# Side-chain replacements in a minibinder against an ASCH domain

The target was an ASCH domain-containing protein from the Terrabacteria group. Its binding site consisted mostly of loops, rich in lysine and arginine and interspersed with aromatic residues. The starting binder was a 65-residue chain that faced this site with two helices.

Target sequence: MKKEIFLSFRPEFFRPILYGIKKYEYRKRFCMEASTAYLYLSAPLQEVVGIMELGVPVKTRDIIDRYPQESIIHKRTQQCIDAGELFAIPIESLQLYKKPISISTIKQLEPSFHVPRCYSGIQKYKKIYAYLKKQEMYDVEFYNKHDTIYEDNFGMTCKEMELTPEFERKDAAYTNTAKYNMIRCGYVNKK

Starting binder: MSEEARQELIEDIEETIREIKIVIKLIREGEYEDAIEELKNLVMLLSLFLEELEEDLEERRRRGQ

Computed backbone of the complex, before any changes:
């Protein structure tokens, strides 16, 4: 049975995911198997917004030696390693809830629930799991094939992705959609 | 190891303490399949913590710290 997890992201990183531009998530610690991730966007949103299908992670240290030192993928992979991001997790698809599920609703179902720092198995929280599986969703936003590494994307930061022409086109196309408006406030930098 | 990396490691270990308590609860409730899956994940996380500390210790020995 495929692993199912609760996975937290900061809201400002969501648009590159929504638009299908971000091909990998980078984590210091992650499970070495494919997973279905219930995507939680942290404050100020504090909502589960959808489900990602994640591929088997690749270790960044296993990638760096495949590419010449002068290549952009080598440089970006070295930056990931230096930052302690030892796992690159393929983002294979995204599906959004028509109505995001607030942390308040989750805690009503399970008062002892704590949002994990990284990820946590969701099936042990029987009431939350059953509730999340029943909620109405849009069709899948995108599918990515990870037959080979996305060399121009690998190790790219969300800020770098936001400067690409593809991001600009997608951002314009999504503006004022129900999907965008539900999560729009979460991408505003509140530093 | 940087101060930020050290603090992050400590906080991650502290979270696994909470997850261990969940394993105990699952065993008491007879939810053995869930307990096994959670325990497998904890073993994997603990091995990553160990790896990080071992690498830091090895780096310090190379530099004479």
């Amino acid at each position: 049975m495929k692993k199912e997890i609760f996975l937290s992201f900061r809201p400002e990183f969501f648009r590159p995911i929504l638009y299908g531009i971000k091909k990998y998530e980078y984590r210091k610690r992650f499970c070495m198997e494919a997973s279905t991730a219930y995507l939680y966007l942290s404050a100020p949103l504090q909502e589960v917004v959808g489900i990602m299908e994640l591929g088997v992670p690749v270790k960044t240290r296993d990638i760096i030696d495949r590419y010449p030192q002068e290549s952009i993928i080598h440089k970006r992979t070295q930056q990931c390693i230096d930052a302690g991001e030892l796992f690159a997790i393929p983002i294979e698809s995204l599906q959004l809830y028509k109505k995001p599920i607030s942390i308040s609703t989750i805690k009503q179902l399970e008062p002892s629930f704590h949002v994990p720092r990284c990820y946590s198995g969701i099936q042990k929280y029987k009431k939350i799991y059953a509730y999340l599986k029943k909620q109405e969703m849009y069709d899948v936003e995108f599918y990515n094939k990870h037959d080979t590494i996305y060399e121009d994307n690998f190790g790219m930061t969300c800020k770098e992705m936001e400067l690409t022409p593809e991001f600009e086109r997608k951002d314009a196309a999504y503006t004022n959609t129900a999907k965008y408006n539900m999560i729009r406030c979460g991408y505003v930098n509140k530093k | 190891m940087s101060e930020e990396a050290r603090q992050e490691l400590i906080e991650d270990i502290e979270e696994t303490i909470r997850e261990i308590k969940i394993v105990i609860k699952l065993i008491r409730e007879g939810e053995y399949e869930d307990a096994i899956e959670e325990l497998k994940n904890l073993v994997m996380l603990l091995s990553l913590f160990l790896e990080e500390l071992e690498e830091d210790l090895e780096e310090r020995r190379r530099r004479g710290q």

All structures and changes in binding were computed rather than measured. Each variant was made from, and compared with, the working design, meaning the best one up to that point. Replacements always refer to the binder.

## 1. L9T/E15P/E19Y

In the first helix, L9 grazed target R29, E15 lay against target P116 and R117 and hydrogen-bonded to the latter's backbone, and E19 paired with target K124. Our model estimated that L9T/E15P/E19Y greatly diminished binding. No reliable pose emerged. Proline may have distorted the helix, although the loss of acidic groups could also have mattered.

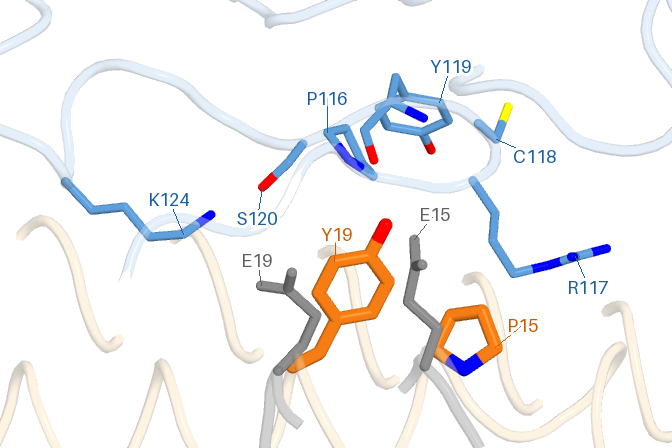
E15P and E19Y overlaid on the earlier pose near target P116, R117 and K124, with old side chains gray, new ones orange and target residues blue. These views use one predicted model apiece and draw its polar contacts as dashes; the text follows the consensus of the predictions, so the two can differ.

## 2. L45M

L45, in the second helix, rested against target R29. After L45M, the binder was predicted to bind tighter, and this became the working design. Methionine kept that contact and also reached target C118, plausibly through its longer, flexible side chain. Binder E15 gained a hydrogen bond to the C118 backbone, while binder E52 lost its salt bridge to target K28.

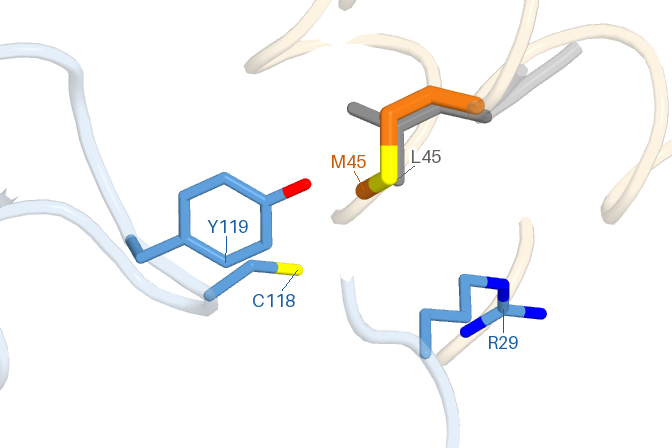
L45M with target R29, C118 and Y119.

## 3. D12F

D12, in the first helix, formed salt bridges with target R29 and R117. The predicted consequence of D12F was impaired binding. Phenylalanine lay against R29 but lost the bridges. A bulky ring unable to form ordinary hydrogen bonds probably suited this polar spot poorly.

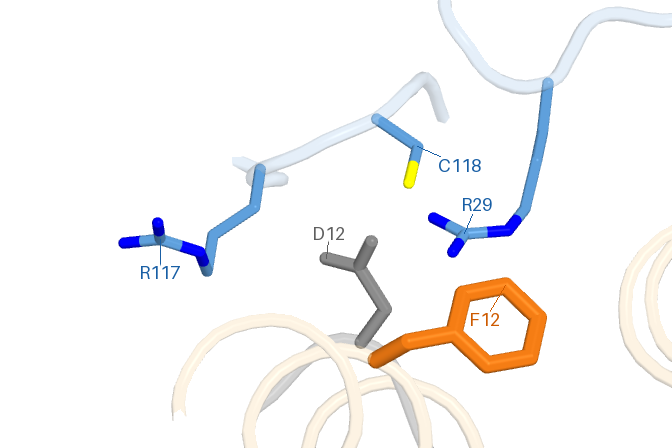
D12F with target R29, R117 and C118.

## 4. L48F

L48, in the second helix, contacted target R29 and F87. Following L48F, the binder was expected to bind more strongly, and the replacement was retained. Phenylalanine had the same partners, but its flat ring presumably covered the arginine and the aromatic neighbour better. The binder's contacts with target C118 lapsed, while the bridge from binder E52 to target K28 returned.

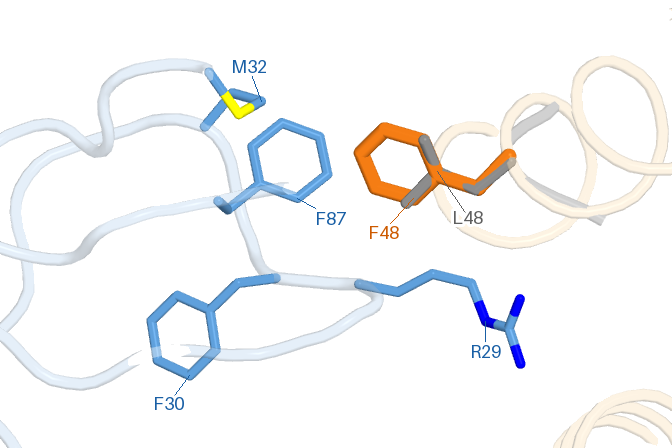
L48F with target R29, F30 and F87.

## 5. D34N/E38N/N41D

Along the second helix, D34 touched target K124 and paired with target K126, E38 paired with K124, and N41 hydrogen-bonded to target Y119. Our model estimated that D34N/E38N/N41D boosted binding, and all three were carried forward. N34 still touched K124, N38 hydrogen-bonded to it, and D41 formed a salt bridge with target K3. The charge may have been better placed there, but no replacement was tested alone.

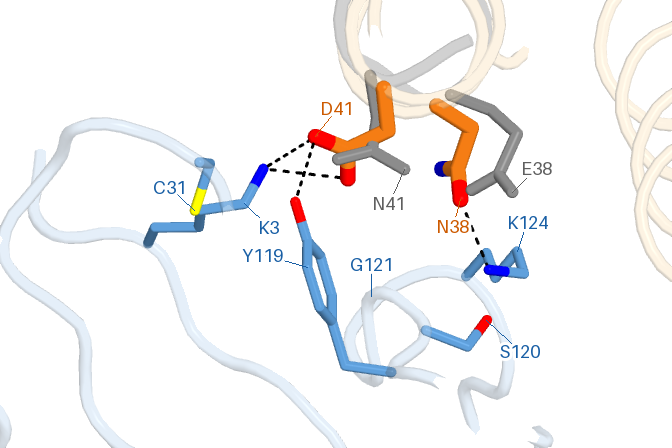
N41D and E38N with target K3, Y119 and K124.

## 6. F48D

Binder F48 sat against target R29 and F87. After F48D, the binder was predicted to bind more loosely. Aspartate only brushed R29 and lost F87, suggesting that nonpolar surface mattered more here than a charge opposite the arginine.

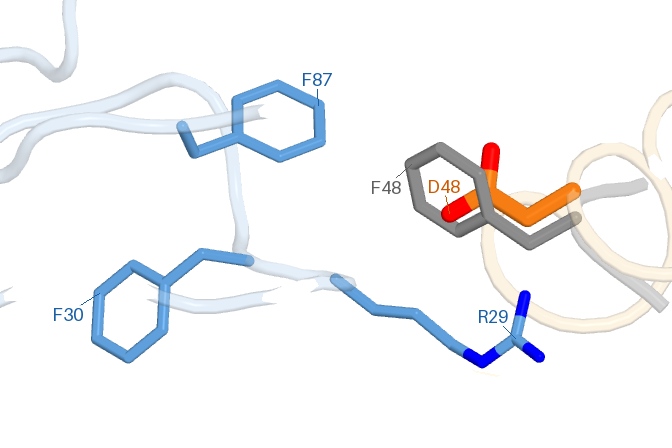
F48D with target R29, F30 and F87.

## 7. E15D/M44V/F48H

Binder E15 engaged target P116 and R117, M44 lay on target F30 and C31, and F48 covered target R29 and F87. What followed from E15D/M44V/F48H was a predicted impairment. D15 held R117 but lost P116, and V44 scarcely reached its neighbours. H48 kept its partners and hydrogen-bonded to the F30 backbone. Smaller side chains may have loosened the packing, though the cause was not isolated.

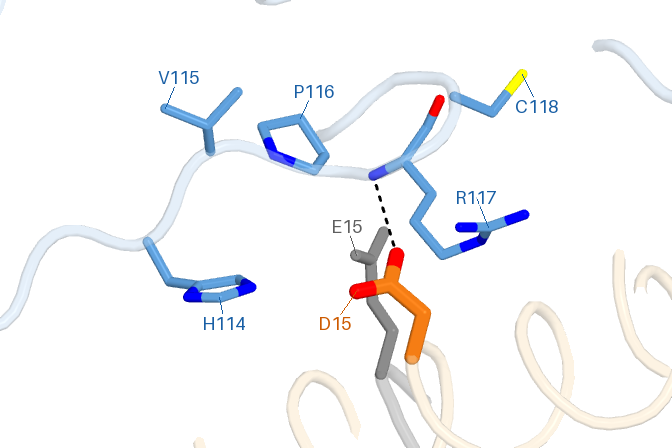
E15D with target P116, R117 and C118.

## 8. E15F/N38Y/F48W

Binder E15 and N38 hydrogen-bonded to target R117 and K124, respectively, while F48 contacted target R29 and F87. Following E15F/N38Y/F48W, the binder was predicted to bind far more weakly. It could not be placed with confidence, so crowding by the larger rings remained a conjecture.

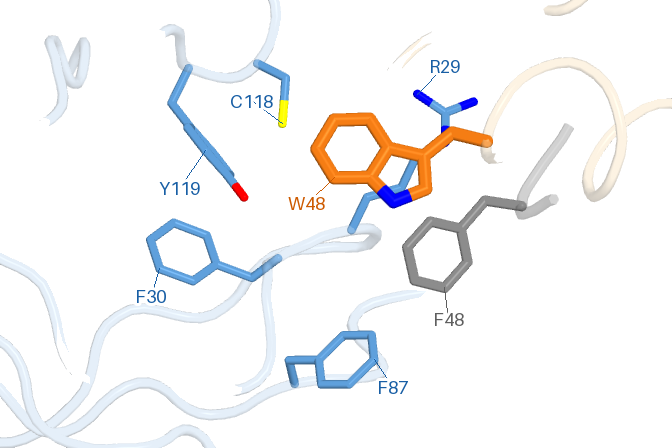
F48W with target R29, F30 and F87.

## 9. D12S

Binder D12 bridged target R29 and R117. Our model estimated that D12S left binding essentially unchanged, and it was not adopted. Serine hydrogen-bonded to R29, while binder E8 gained salt bridges to target K28 and R29. Unlike phenylalanine, a small polar residue apparently sufficed, perhaps because E8 compensated.

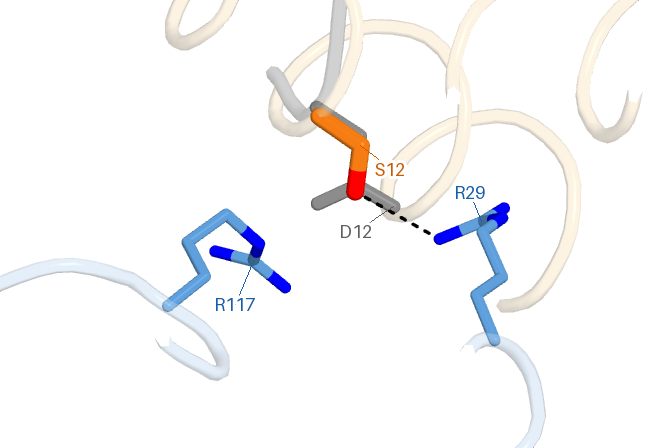
D12S with target R29 and R117.

## 10. D56E

D56, late in the second helix, had no lasting contact with the target. After D56E, the binder was expected to bind about as before, and the working design stood. Glutamate also found no partner, consistent with a position outside the interface.

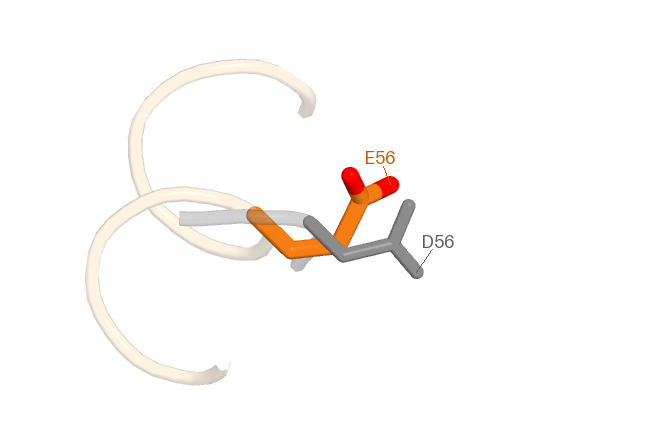
D56E, with no target residue close enough to be drawn.

## 11. E8Q/E11R/E52L

Binder E8 grazed target R117, E11 formed a salt bridge with it, and E52 paired with target K28 and R29. The computed result of E8Q/E11R/E52L was severe impairment of binding. Q8 hydrogen-bonded to R117, but R11 brought a positive charge close to it. L52 had no steady partner, and binder E15 lost its contacts. Repulsion and lost salt bridges probably both contributed.

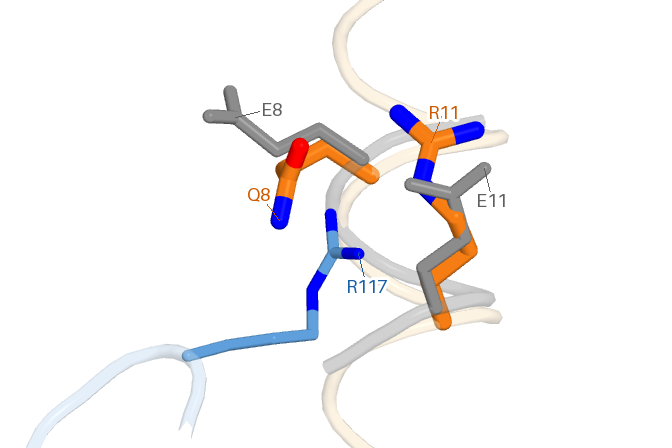
E11R and E8Q with target R117.

## 12. E8D

Binder E8 made only marginal contact with target R117. Following E8D, the binder was expected to bind about as strongly as before, and glutamate was kept. Aspartate formed a salt bridge with R117, but such a pairing may add little when exposed to water.

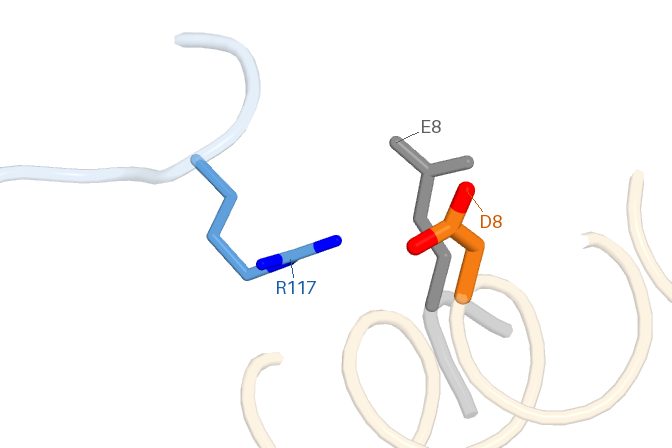
E8D with target R117.

## 13. D12S/E15D/E31D

Binder D12 bridged target R29 and R117, E15 engaged target P116 and R117, and E31, in the connecting loop, paired with target K126. Our model estimated that D12S/E15D/E31D boosted binding, making this the working design. S12 hydrogen-bonded to R29, D15 kept the bond to the R117 backbone, and D31 still paired with K126. Binder E8 gained bridges to target K28 and R29, and binder R18 touched target H114. Since D12S alone had been neutral, the shorter acids or the combination probably accounted for the gain.

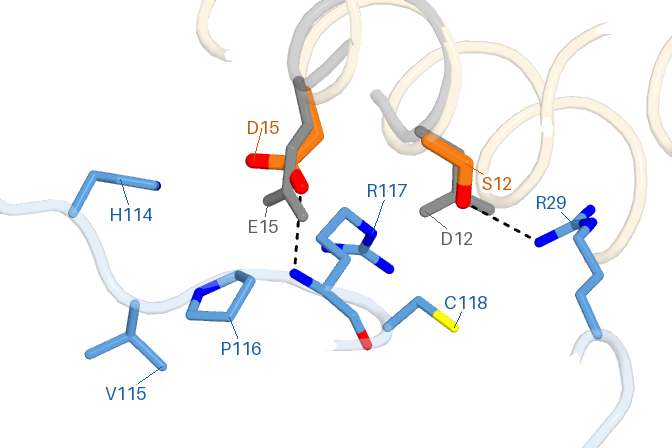
E15D and D12S with target R29, P116 and R117.

## 14. R18I

R18, in the first helix, leaned on target H114. After R18I, the binder was predicted to bind much as before, so arginine remained. Isoleucine preserved the contact, suggesting that it depended on packing rather than charge.

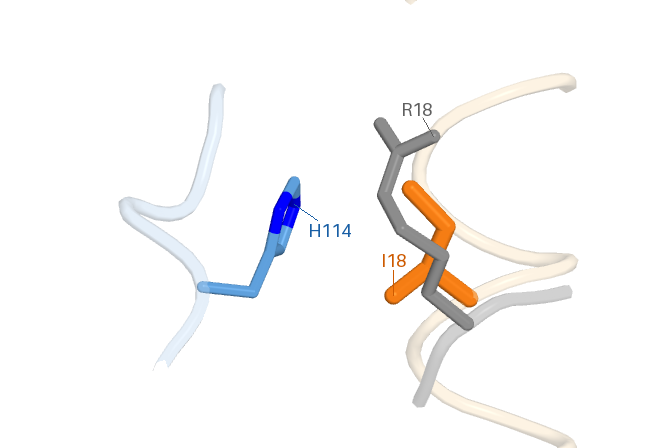
R18I with target H114.

## 15. L9W/E19Q/F48Y

Binder L9 grazed target R29, E19 engaged target S120 and K124, and F48 covered target R29 and F87. Impairment was the predicted result of L9W/E19Q/F48Y. W9 remained peripheral, and Q19 kept the hydrogen bond to S120 but lost the K124 salt bridge. Y48 kept its partners and hydrogen-bonded to the backbone of target F30. The lost charge was a plausible but unproven cause.

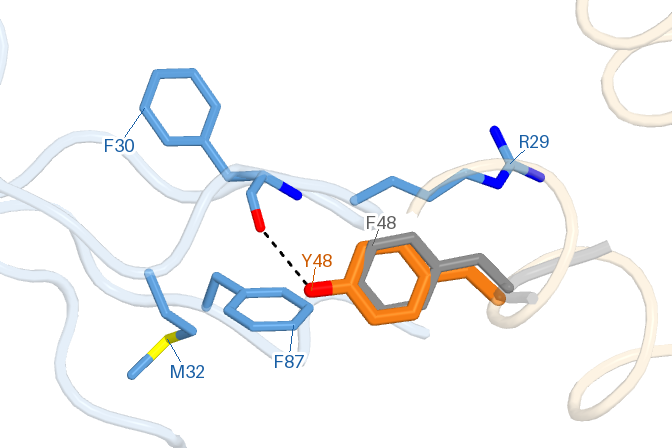
F48Y with target R29, F30 and F87.

## 16. D15Q/D41F/F48Y

Binder D15 held target R117, D41 engaged target K3 and Y119, and F48 lay on target R29 and F87. Following D15Q/D41F/F48Y, the binder was modelled as binding far more weakly. No trustworthy pose was found, possibly because acids facing the basic surface had been removed from both helices.

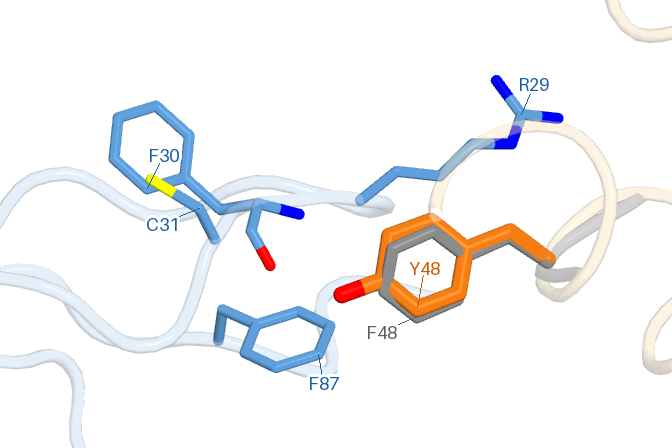
F48Y overlaid on the earlier pose near target R29, F30 and F87.

## 17. E8V/E11F/E19Q

Binder E8 paired with target K28 and R29, E11 with target R117, and E19 with target K124. Our model estimated that E8V/E11F/E19Q sharply diminished binding. V8 grazed R117, F11 rested on it, and Q19 hydrogen-bonded to K124 and target S120. Binder E55 also lost its bridge to target R61. Neutral contacts apparently could not replace these charge pairs.

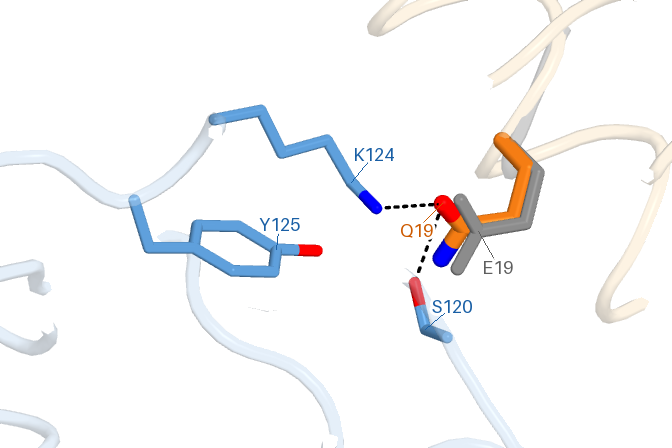
E19Q with target S120, K124 and Y125.

## 18. D15R/E19Y/E29D

Binder D15 bonded to the backbone of target R117, E19 engaged target S120 and K124, and binder E29 had no steady partner. After D15R/E19Y/E29D, the binder was expected to bind far more loosely. Its placement was uncertain, but an arginine beside R117 and the loss of the acid facing K124 were plausible causes.

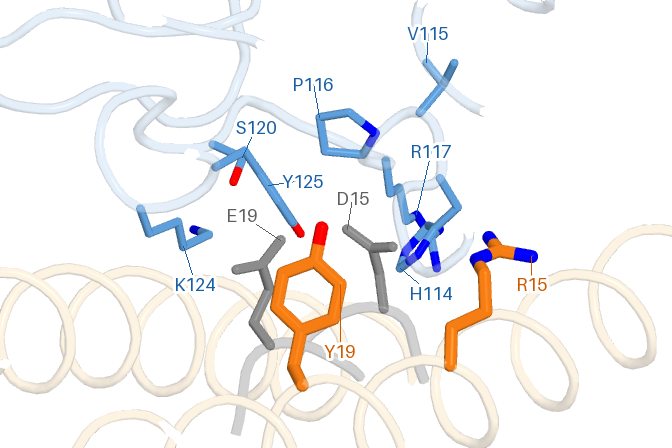
E19Y and D15R overlaid on the earlier pose near target R117, S120 and K124.

## The final design and what the target favored

The best design was variant 13, which had accumulated D12S/E15D/E31D/D34N/E38N/N41D/L45M/L48F. Its interface was modelled with confidence, and it was predicted to bind far better than the starting binder.

Final binder: MSEEARQELIESIEDTIREIKIVIKLIREGDYENAIENLKDLVMMLSFFLEELEEDLEERRRRGQ

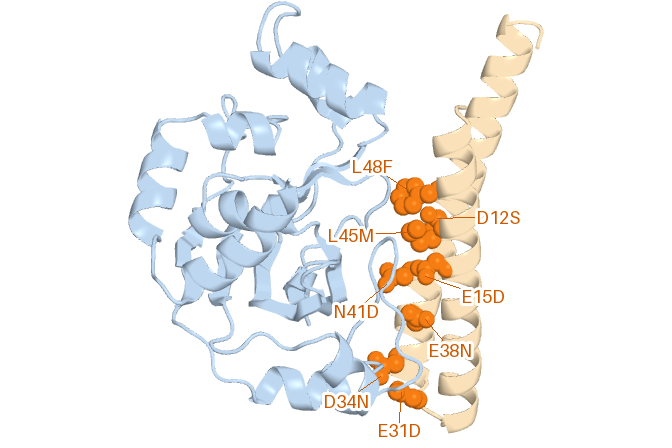
The final complex, with the target pale blue, the binder pale orange and side chains that differ from the start as orange spheres.

The predictions favored a nonpolar patch on the binder's second helix, where M44, M45, F48 and F49 covered target R29, F30, C31, F87, C118 and Y119. Single replacements supported methionine over leucine at position 45, and phenylalanine over leucine or aspartate at 48. Other rings at 48 appeared only in poorer combinations and could not be judged separately.

Around this patch, the predictions favored acids facing the basic residues of the target: binder E8 at K28 and R29, E11 and D15 at R117, E19 at K124, D31 at K126, D41 at K3, E52 at R29 and E55 at R61. This evidence came largely from combined replacements. Charge was not needed everywhere, since serine served at binder position 12 and asparagine at 34 and 38, while positions 18 and 56 tolerated the changes tried.

The predictions argued against a bulky ring at binder position 12, aspartate at 48, positive charge beside target R117, and removing several acids at once. Every variant that put a non-acidic residue at binder position 15 lacked a reliable pose, although each also carried other replacements.